The target is a dinitrogenase iron-molybdenum cofactor biosynthesis domain-containing protein from Chloroflexota.

Target sequence: MATLKIAVATADGERLTAHFGETPWYEVFTIEDGKIVARERRAKPYHDDHDHEPGAHAGEHRHGGGGRNFFEPIQDCQILIAGGMGERAYEWAKSLGLEVYLTKGKVEEVVQAYLDGTLQHDPRRVHRSHH

Starting antibody Fv, with its heavy chain (HC) and light chain (LC) each numbered sequentially: VH: EVQLVESGGGLIQPGGSLRLSCVVSGFNIDLSKMSWIRQAPGKGLEWVSVINLVGRASYADSVKGRFTISRDSSQNTLYLQMNSLRAEDTAVYYCARTLPVNNAWGQGTLVTVSS VL: DIQMTQSPSPLSASVGDRVTITCQASQDIYKYLNWYQQKPGKAPKLLIHDAKFLQAGVPSRFSGSGSGTDFTFTISSLQPEDIATYYCQQDLRPPTTFGGGTKVEIK

This is the structural model for those sequences.
């Protein structure tokens, strides 16, 4: 019996986070027979805001790509729910076979909306790159 | 290697029923969004139905209420139950995995509905 | 439902020509547009997803552009093996409707 896993990118475990690349956690939900049977937190690769800034306080994240395998911790997942993503990360997720939903709200509510068939993807939450 | 093999097509009279099968290999059917697409002879492609990972389905208006998409996890097989068939349902029916990176189509099976 | 209108149909061109096919959606589909190639007797093959992203193994002479309601598919230099019918498809939401197709022939 196949086990469906849904990953939700979040900073606090309660609400979706607008900036996927900066988000340090996934909440991963295991679904069996259309019902949540488990939930776990996983560390997510991330980069902080100073990777986007010119300047004087650049850290070890200056190469921009150190945490670019954002999806390694969720290779067993089929669905990714997040608050917003850059276009490159969004296309990368899709190229790995993830079905991606971008929305806002509470983590448990969006997972239940997916299970109920009412979750809406908001195309406007794919962010243009600032290059 | 990913393969999708449709079967169950044939000649049927209007009002009849037919069940199409699509046996897949190389991936788990329960973990992929799966679709049926059809093509009437000499015509373009028409989307028919999709089933998502939690088993929820959507249908084209032209088949809603008459066709049912389903799957069998143990046989790794997608089905299309077609009831109350009409002449306009005559087409080659393709099963497909429709995610971009893993887009894959079967060879199709012909359904002919005529008296 | 979202209607997809393709033009031209049909299209004749010479080997080496730049071929352009357009697709218009009846409402905003953002960038969620796919391009398929179908050769006679064969299943369709996805070439481009999300308006511009080529599938693995697809030759670089194929490209796509556009967003919103107006989309363009281009073959930069038509080859004999490109004889096929090309379909656009919106992938924003079900029913994920196809355009009527553009048959490309060598003259």
């Amino acid at each position: 019996m196949a086990t469906l896993k849904i990953a939700v990118a979040t900073a606090d475990g309660e609400r979706l986070t607008a900036h996927f690349g900066e988000t340090p956690w996934y909440e991963v939900f295991t679904i069996e027979d259309g019902k949540i049977v488990a939930r776990e937190r996983r560390a997510k690769p991330y980069h902080d805001d100073h990777d986007h800034e010119p300047g004087a306080h650049a850290g070890e994240h200056r190469h921009g790509g150190g945490g670019r395998n954002f999806f390694e911790p969720i290779q067993d997942c089929q669905i990714l729910i997040a608050g917003g993503m850059g276009e490159r990360a969004y296309e990368w997720a899709k190229s790995l076979g993830l079905e991606v939903y971008l929305t806002k709200g509470k983590v448990e509510e969006v997972v239940q909306a997916y299970l109920d068939g009412t979750l809406q993807h908001d195309p406007r939450r794919v962010h243009r790159s600032h290059h | 290697e990913v393969q999708l093999v449709e079967s169950g097509g044939g000649l049927i009279q209007p009002g009849g029923s037919l069940r199409l099968s699509c046996v897949v290999s190389g991936f788990n059917i329960d973990l992929s969004k799966m679709s049926w697409i059809r093509q009437a002879p000499g015509k373009g492609l028409e989307w028919v139905s999709v089933i998502n990972l939690v088993g929820r389905a959507s249908y084209a208006d032209s088949v809603k209420g008459r066709f049912t998409i389903s799957r069998d996890s143990s046989q790794n097989t997608l089905y299309l139950q077609m009831n109350s068939l009409r002449a306009e349902d005559t087409a080659v029916y393709y099963c497909a995995r429709t995610l971009p990176v893993n887009n894959a189509w079967g060879q199709g099976t012909l359904v002919t509905v005529s008296s | 439902d979202i209607q997809m209108t393709q033009s031209p149909s049909p299209l004749s061109a010479s080997v080496g020509d730049r071929v352009t096919i357009t697709c218009q959606a009846s409402q905003d589909i953002y960038k969620y547009l796919n391009w398929y190639q179908q050769k006679p007797g064969k299943a369709p093959k996805l070439l481009i997803h999300d308006a511009k992203f080529l599938q693995a193994g697809v030759p670089s002479r194929f490209s796509g552009s556009g967003s919103g309601t107006d989309f363009t598919f281009t073959i930069s230099s038509l080859q004999p093996e490109d004889i096929a019918t090309y379909y656009c498809q919106q992938d924003l939401r079900p029913p994920t409707t196809f355009g009527g197709g553009t048959k490309v022939e060598i003259k």

All structures and binding changes described here are computed predictions, not laboratory measurements.

## Variant 1: HC 99

What would you expect from threonine in place of HC Leu99?

Result: Expect roughly unchanged binding. The leucine only grazes target Gly97, and threonine makes no lasting contact, so there seems little to lose. The starting design is retained.

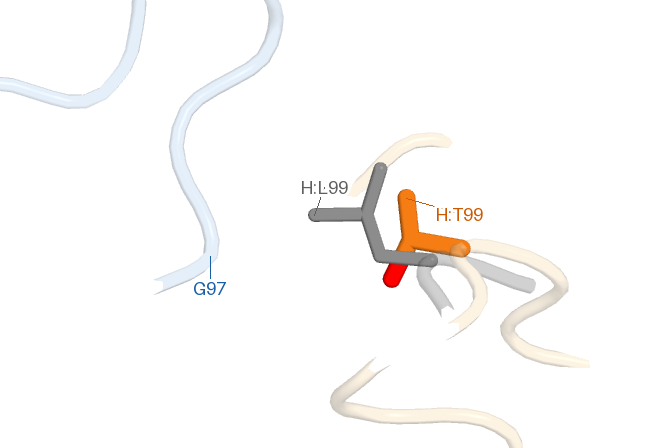
Threonine (orange) in place of HC Leu99 (gray), with target Gly97 (blue). Throughout, dashed lines are the polar contacts of just the one model drawn; the text follows the consensus of the predictions, so the two can differ.

## Variant 2: LC 30

How would you characterise the impact of methionine in place of LC Tyr30 on the bound state?

Result: The modelled bound state is greatly destabilised, and the mutation is dropped. Tyrosine rests against target Pro123, a common pairing of rings. The methionine variant cannot be placed reliably, so blaming the missing ring is only an inference.

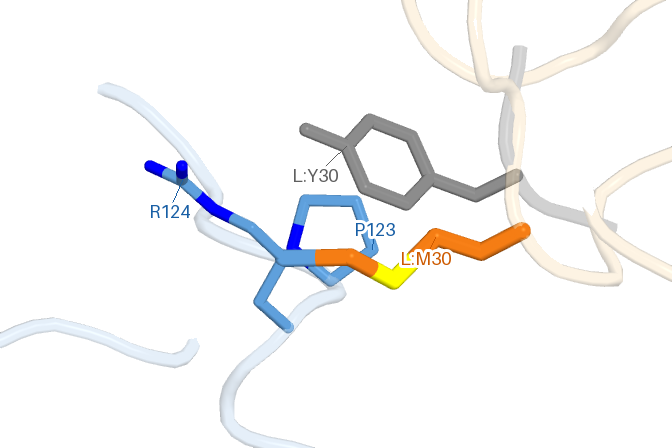
Methionine in place of LC Tyr30, with target Pro123 and Arg124.

## Variant 3: LC 32

Is the effect of glutamate in place of LC Tyr32 on predicted affinity enhancing, neutral or detrimental?

Result: Enhancing, and this becomes the best design so far. Tyrosine hydrogen-bonds to target Tyr90 and His121 and lies against Pro123. Glutamate keeps the bond to Tyr90 and forms a salt bridge with target Lys94.

Nearby, LC Tyr30 gains a hydrogen bond to target Glu87 and contact with Tyr90 and Val126. LC Asp50 no longer sits close to the like charge of target Glu91, while HC Leu53 loses touch with target Ile79. Removing the bulky ring may let the light chain settle better, which could matter more than the new salt bridge.

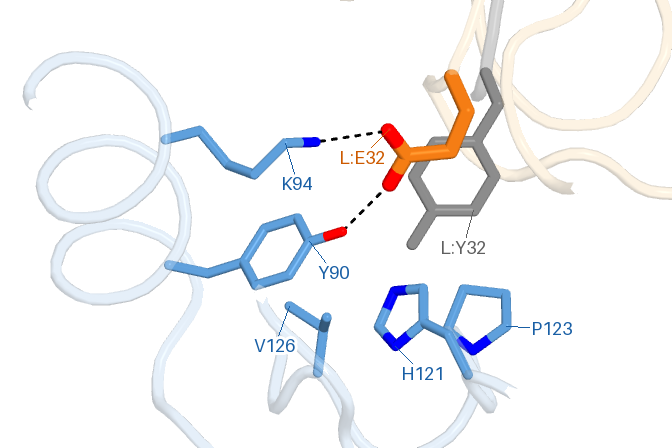
Glutamate in place of LC Tyr32, with target Tyr90, Lys94, His121 and Pro123.

## Variant 4: LC 30

Is the variant with leucine in place of LC Tyr30 expected to keep, gain or lose binding?

Result: It is expected to lose a great deal, so tyrosine stays. Leucine touches target Pro123 and Arg124 but gives up Tyr90, Val126 and the hydrogen bond to Glu87. Hydrophobicity alone apparently cannot replace a long aromatic side chain tipped with a hydroxyl.

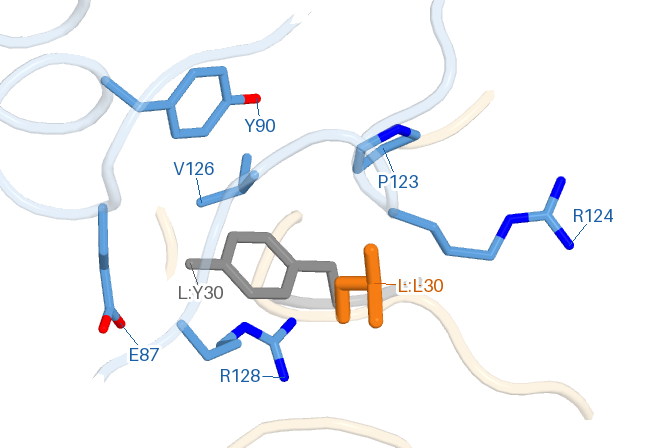
Leucine in place of LC Tyr30, with target Glu87, Tyr90, Pro123, Arg124 and Val126.

## Variant 5: LC 53

Does leucine in place of LC Phe53 make this a better binder?

Result: Yes, it is predicted to, and the mutation is carried forward with LC Glu32. Phenylalanine presses against target Glu91, whereas leucine only brushes Glu91 and Ser95. No new contact explains the gain, though a smaller nonpolar group may be easier to accommodate beside a carboxylate.

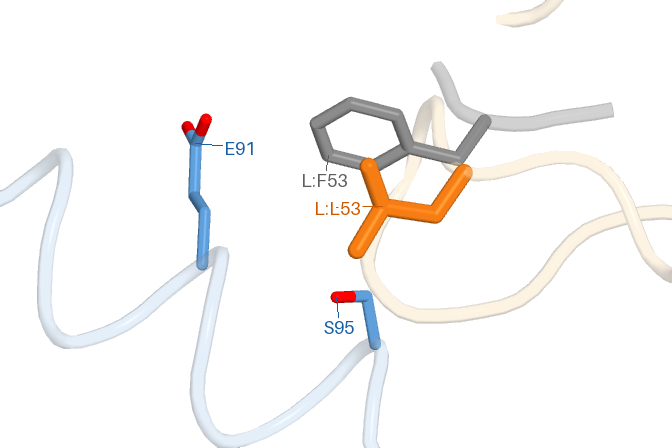
Leucine in place of LC Phe53, with target Glu91 and Ser95.

## Variant 6: HC 31 and LC 92

What would you expect from isoleucine in place of HC Leu31 together with tyrosine in place of LC Leu92?

Result: Expect much weaker binding; neither mutation is kept. HC Ile31 holds on to target Leu4 but loses Ala2, and HC Leu53 regains target Ile79. LC Tyr92 meets target Pro123 as the leucine does. These modest changes do not explain so large a loss, and either mutation could be responsible.

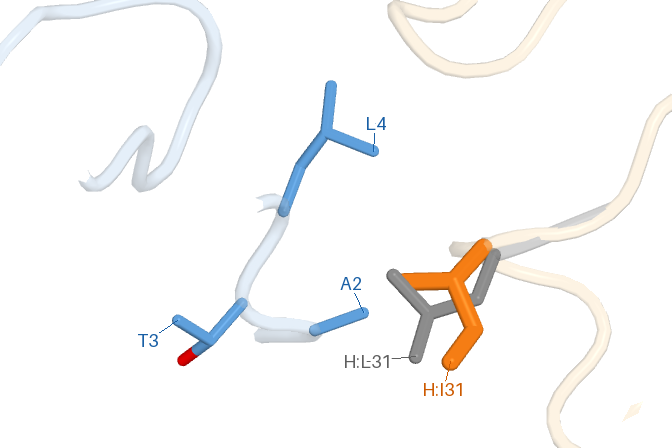
Isoleucine in place of HC Leu31, with target Ala2, Thr3 and Leu4.

## Variant 7: HC 56 and LC 30

How do lysine in place of HC Arg56 and leucine in place of LC Tyr30 together affect the bound state?

Result: The computed bound state is strongly destabilised, and both are discarded. HC Lys56 lies against target Asp116 and Gly117 but lacks arginine's hydrogen bond to the Leu115 backbone. LC Leu30 again forfeits target Glu87, Tyr90 and Val126. It is the likelier cause, given its effect alone in variant 4.

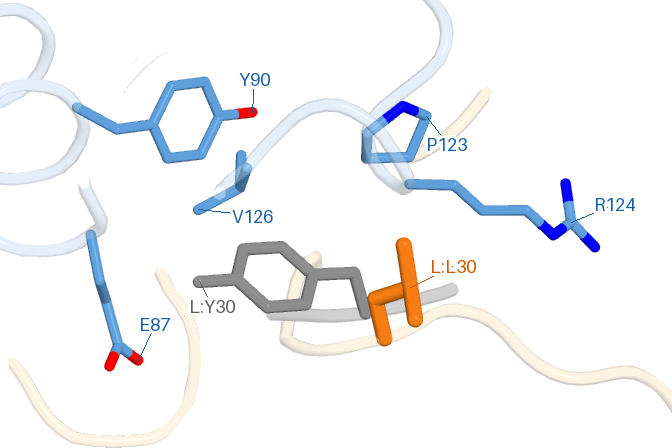
Leucine in place of LC Tyr30, with target Glu87, Tyr90, Pro123, Arg124 and Val126.

## Variant 8: LC 49

How would you classify aspartate in place of LC His49: enhancing, neutral or detrimental?

Result: Highly detrimental to predicted affinity, so histidine stays. This framework residue only skims target Lys94 and Ser95, and aspartate only skims Lys94. The larger change is at LC Tyr30, which trades target Glu87, Tyr90 and Val126 for Arg124. New contacts, including a salt bridge from LC Lys52 to target Glu87, do not compensate. An extra negative charge beside LC Asp50, facing a helix bearing glutamates, may shift the light chain.

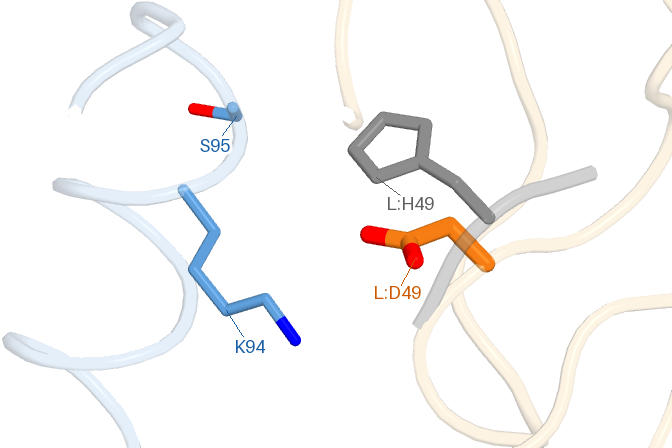
Aspartate in place of LC His49, with target Lys94 and Ser95.

## Variant 9: HC 56

With only lysine in place of HC Arg56, is the binder likely to keep, gain or lose binding?

Result: It is predicted to keep it, and the best design so far is unchanged. Lysine loses the hydrogen bond to the target Leu115 backbone, stays against Asp116 and adds Gly117. That bond appears dispensable, which supports blaming LC Leu30 in variant 7.

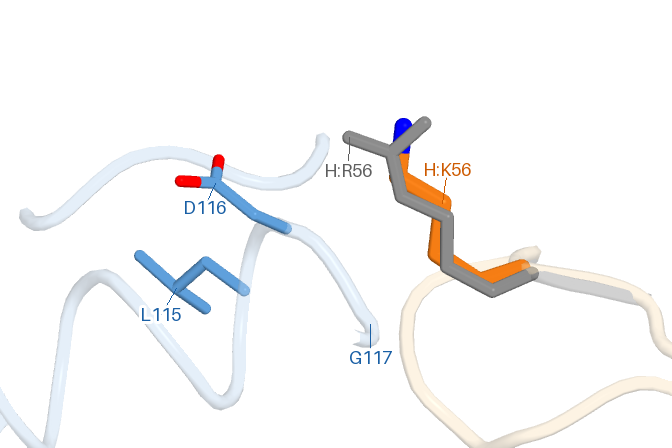
Lysine in place of HC Arg56, with target Leu115, Asp116 and Gly117.

## Variant 10: HC 54

Does alanine in place of HC Val54 make this a better binder?

Result: No, predicted binding is about the same, and valine remains. Both side chains sit against target Tyr114 and Leu115, so a methyl group seems sufficient for this hydrophobic patch.

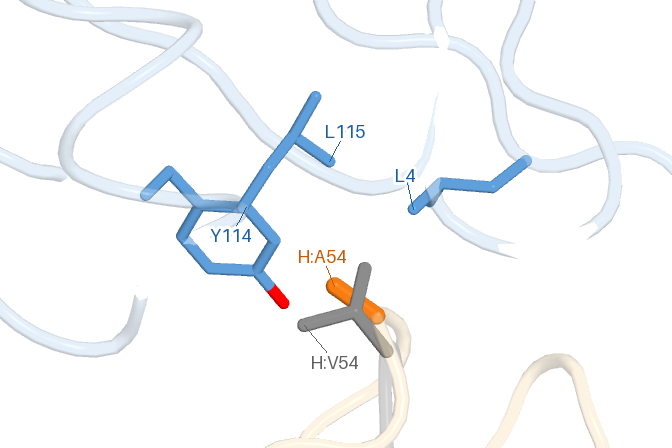
Alanine in place of HC Val54, with target Leu4, Tyr114 and Leu115.

## Variant 11: HC 56 and LC 32

What would you expect from isoleucine in place of HC Arg56 combined with serine in place of LC Glu32?

Result: Expect roughly unchanged binding; the pair is not adopted. HC Ile56 contacts target Asp116 and Gly117 without the backbone bond to Leu115. LC Ser32 loses both the hydrogen bond to target Tyr90 and the salt bridge to Lys94. Unless the two mutations offset each other, this suggests that variant 3 gains mainly from removing tyrosine.

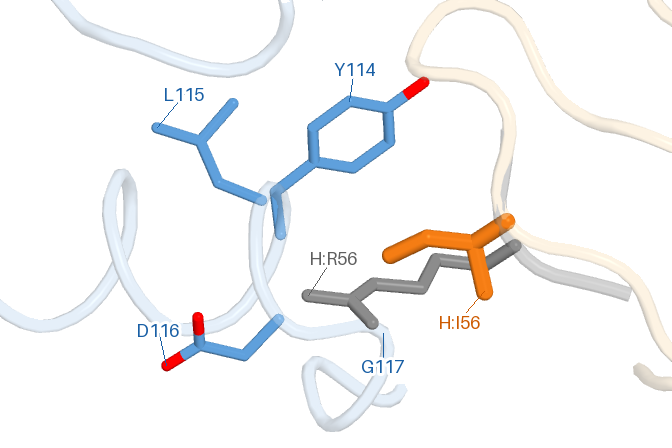
Isoleucine in place of HC Arg56, with target Leu115, Asp116 and Gly117.

## Variant 12: LC 32

How would you characterise the impact of lysine in place of LC Glu32 on the bound state?

Result: The modelled bound state is severely destabilised, so glutamate stays. The salt bridge with target Lys94 gives way to neighbouring positive charges, and the bond to Tyr90 disappears. LC Tyr30 again leaves target Glu87, Tyr90 and Val126, while LC Lys31 comes close to target Arg128, another like charge. A long, positive side chain probably pushes this loop out of position.

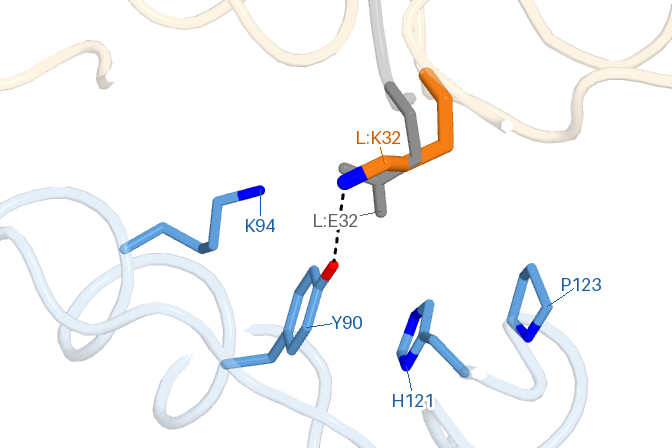
Lysine in place of LC Glu32, with target Tyr90, Lys94, His121 and Pro123.

## Variant 13: LC 31

Is asparagine in place of LC Lys31 enhancing, neutral or detrimental?

Result: Detrimental to computed affinity, and it is not kept. Lysine forms salt bridges with target Glu87 and Glu91, whereas neutral asparagine hydrogen-bonds to Arg128. LC Lys52 picks up target Glu87, but LC Tyr30 slips toward target Arg124 as in variant 8. The charge on LC Lys31 plausibly anchors the loop to the acidic part of the helix.

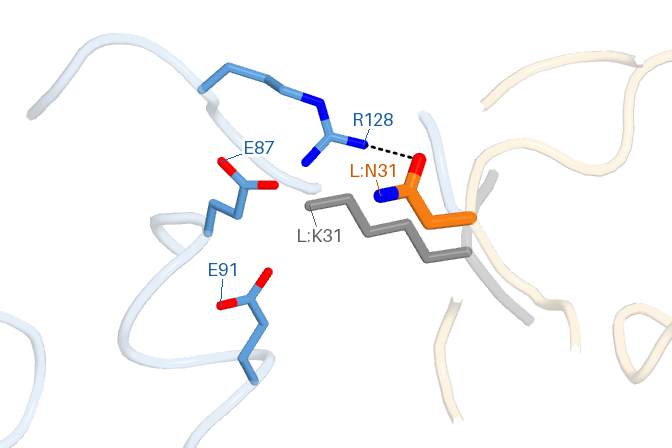
Asparagine in place of LC Lys31, with target Glu87, Glu91 and Arg128.

## Variant 14: HC 53 and HC 102

Is a variant with proline in place of HC Leu53 and arginine in place of HC Asn102 expected to keep, gain or lose binding?

Result: It is expected to gain, and both mutations join the best design so far. Proline retains leucine's contact with target Leu4 but lets go of Gln78. Arginine lightly touches target Leu96 and Gly97, where asparagine has no stable contact. Elsewhere, HC Val54 now reaches target Gly34 and HC Leu99 reaches target Glu99. The heavy chain may sit more snugly, but neither mutation can be credited alone.

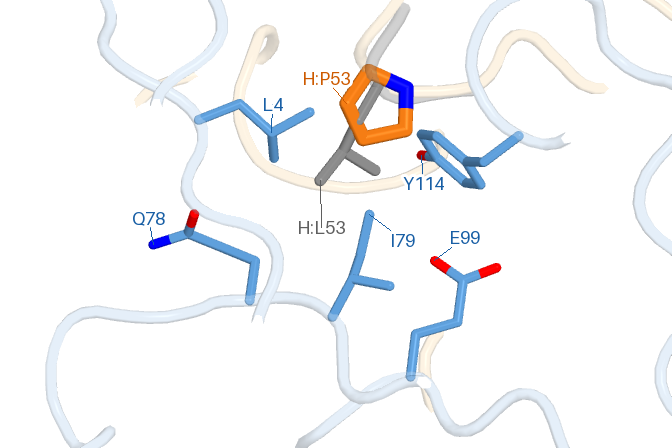
Proline in place of HC Leu53, with target Leu4, Gln78, Ile79, Glu99 and Tyr114.

## Variant 15: HC 30

Does leucine in place of HC Asp30 make this a better binder?

Result: No, it is predicted to be much the same, and aspartate stays. Neither residue engages the target consistently here, which probably explains why losing the charge matters so little.

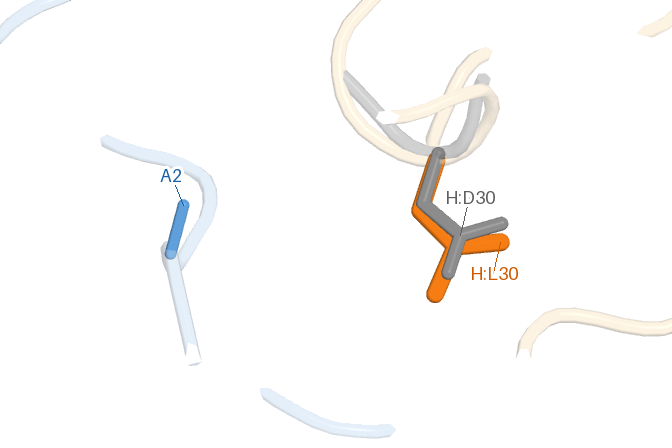
Leucine in place of HC Asp30, with target Ala2.

## Variant 16: LC 50

What would you expect from serine in place of LC Asp50?

Result: Expect little change in binding; aspartate is retained. Its salt bridge with target Lys94 dwindles to a faint touch from serine, and LC Lys31 loses its bridge to target Glu91. LC Glu32 still pairs with target Lys94 and now also leans on Tyr90, which may compensate.

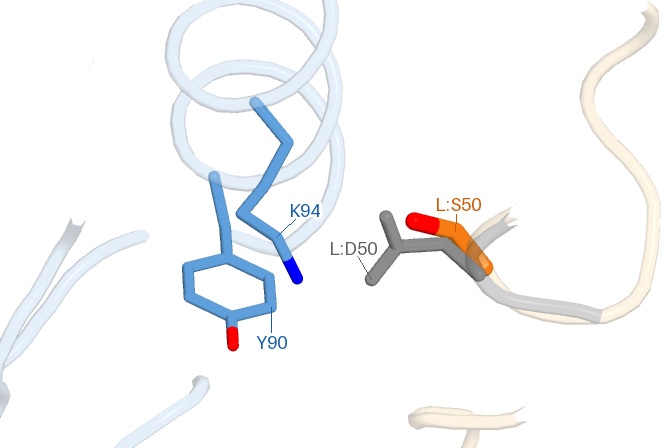
Serine in place of LC Asp50, with target Tyr90 and Lys94.

## The best design overall

Variant 14 is the best design, with a confidently modelled interface and far better predicted binding than the start. It carries glutamate in place of LC Tyr32, leucine in place of LC Phe53, proline in place of HC Leu53 and arginine in place of HC Asn102.

Final sequence: VH: EVQLVESGGGLIQPGGSLRLSCVVSGFNIDLSKMSWIRQAPGKGLEWVSVINPVGRASYADSVKGRFTISRDSSQNTLYLQMNSLRAEDTAVYYCARTLPVRNAWGQGTLVTVSS VL: DIQMTQSPSPLSASVGDRVTITCQASQDIYKELNWYQQKPGKAPKLLIHDAKLLQAGVPSRFSGSGSGTDFTFTISSLQPEDIATYYCQQDLRPPTTFGGGTKVEIK

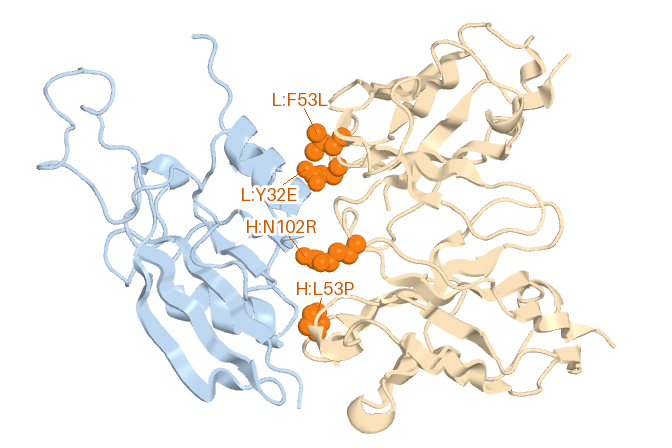
The final complex, with the target in pale blue, the binder in pale orange and the mutated side chains as orange spheres.

## What this target wants from a binder

The predictions depend most clearly on the first light-chain loop. They favor tyrosine at LC 30, spanning target Glu87, Tyr90, Pro123 and Val126, and lysine at LC 31, facing target Glu87 and Glu91. At LC 32, beside target Lys94, they favor glutamate over tyrosine, and a small serine may also serve. Nearby, they prefer leucine to phenylalanine at LC 53.

On the heavy chain, they favor nonpolar contacts: HC Leu31 and Pro53 against target Leu4, and valine or alanine at HC 54 against target Tyr114 and Leu115. The proline is supported only in combination with HC Arg102. HC 30, 56 and 99 and LC 50 tolerate the replacements tried.

The predictions argue against methionine or leucine at LC 30, asparagine at LC 31, lysine at LC 32, aspartate at LC 49, and HC Ile31 paired with LC Tyr92. Most of these either remove LC Tyr30 or dislodge it, so the favored designs keep that ring seated against the target.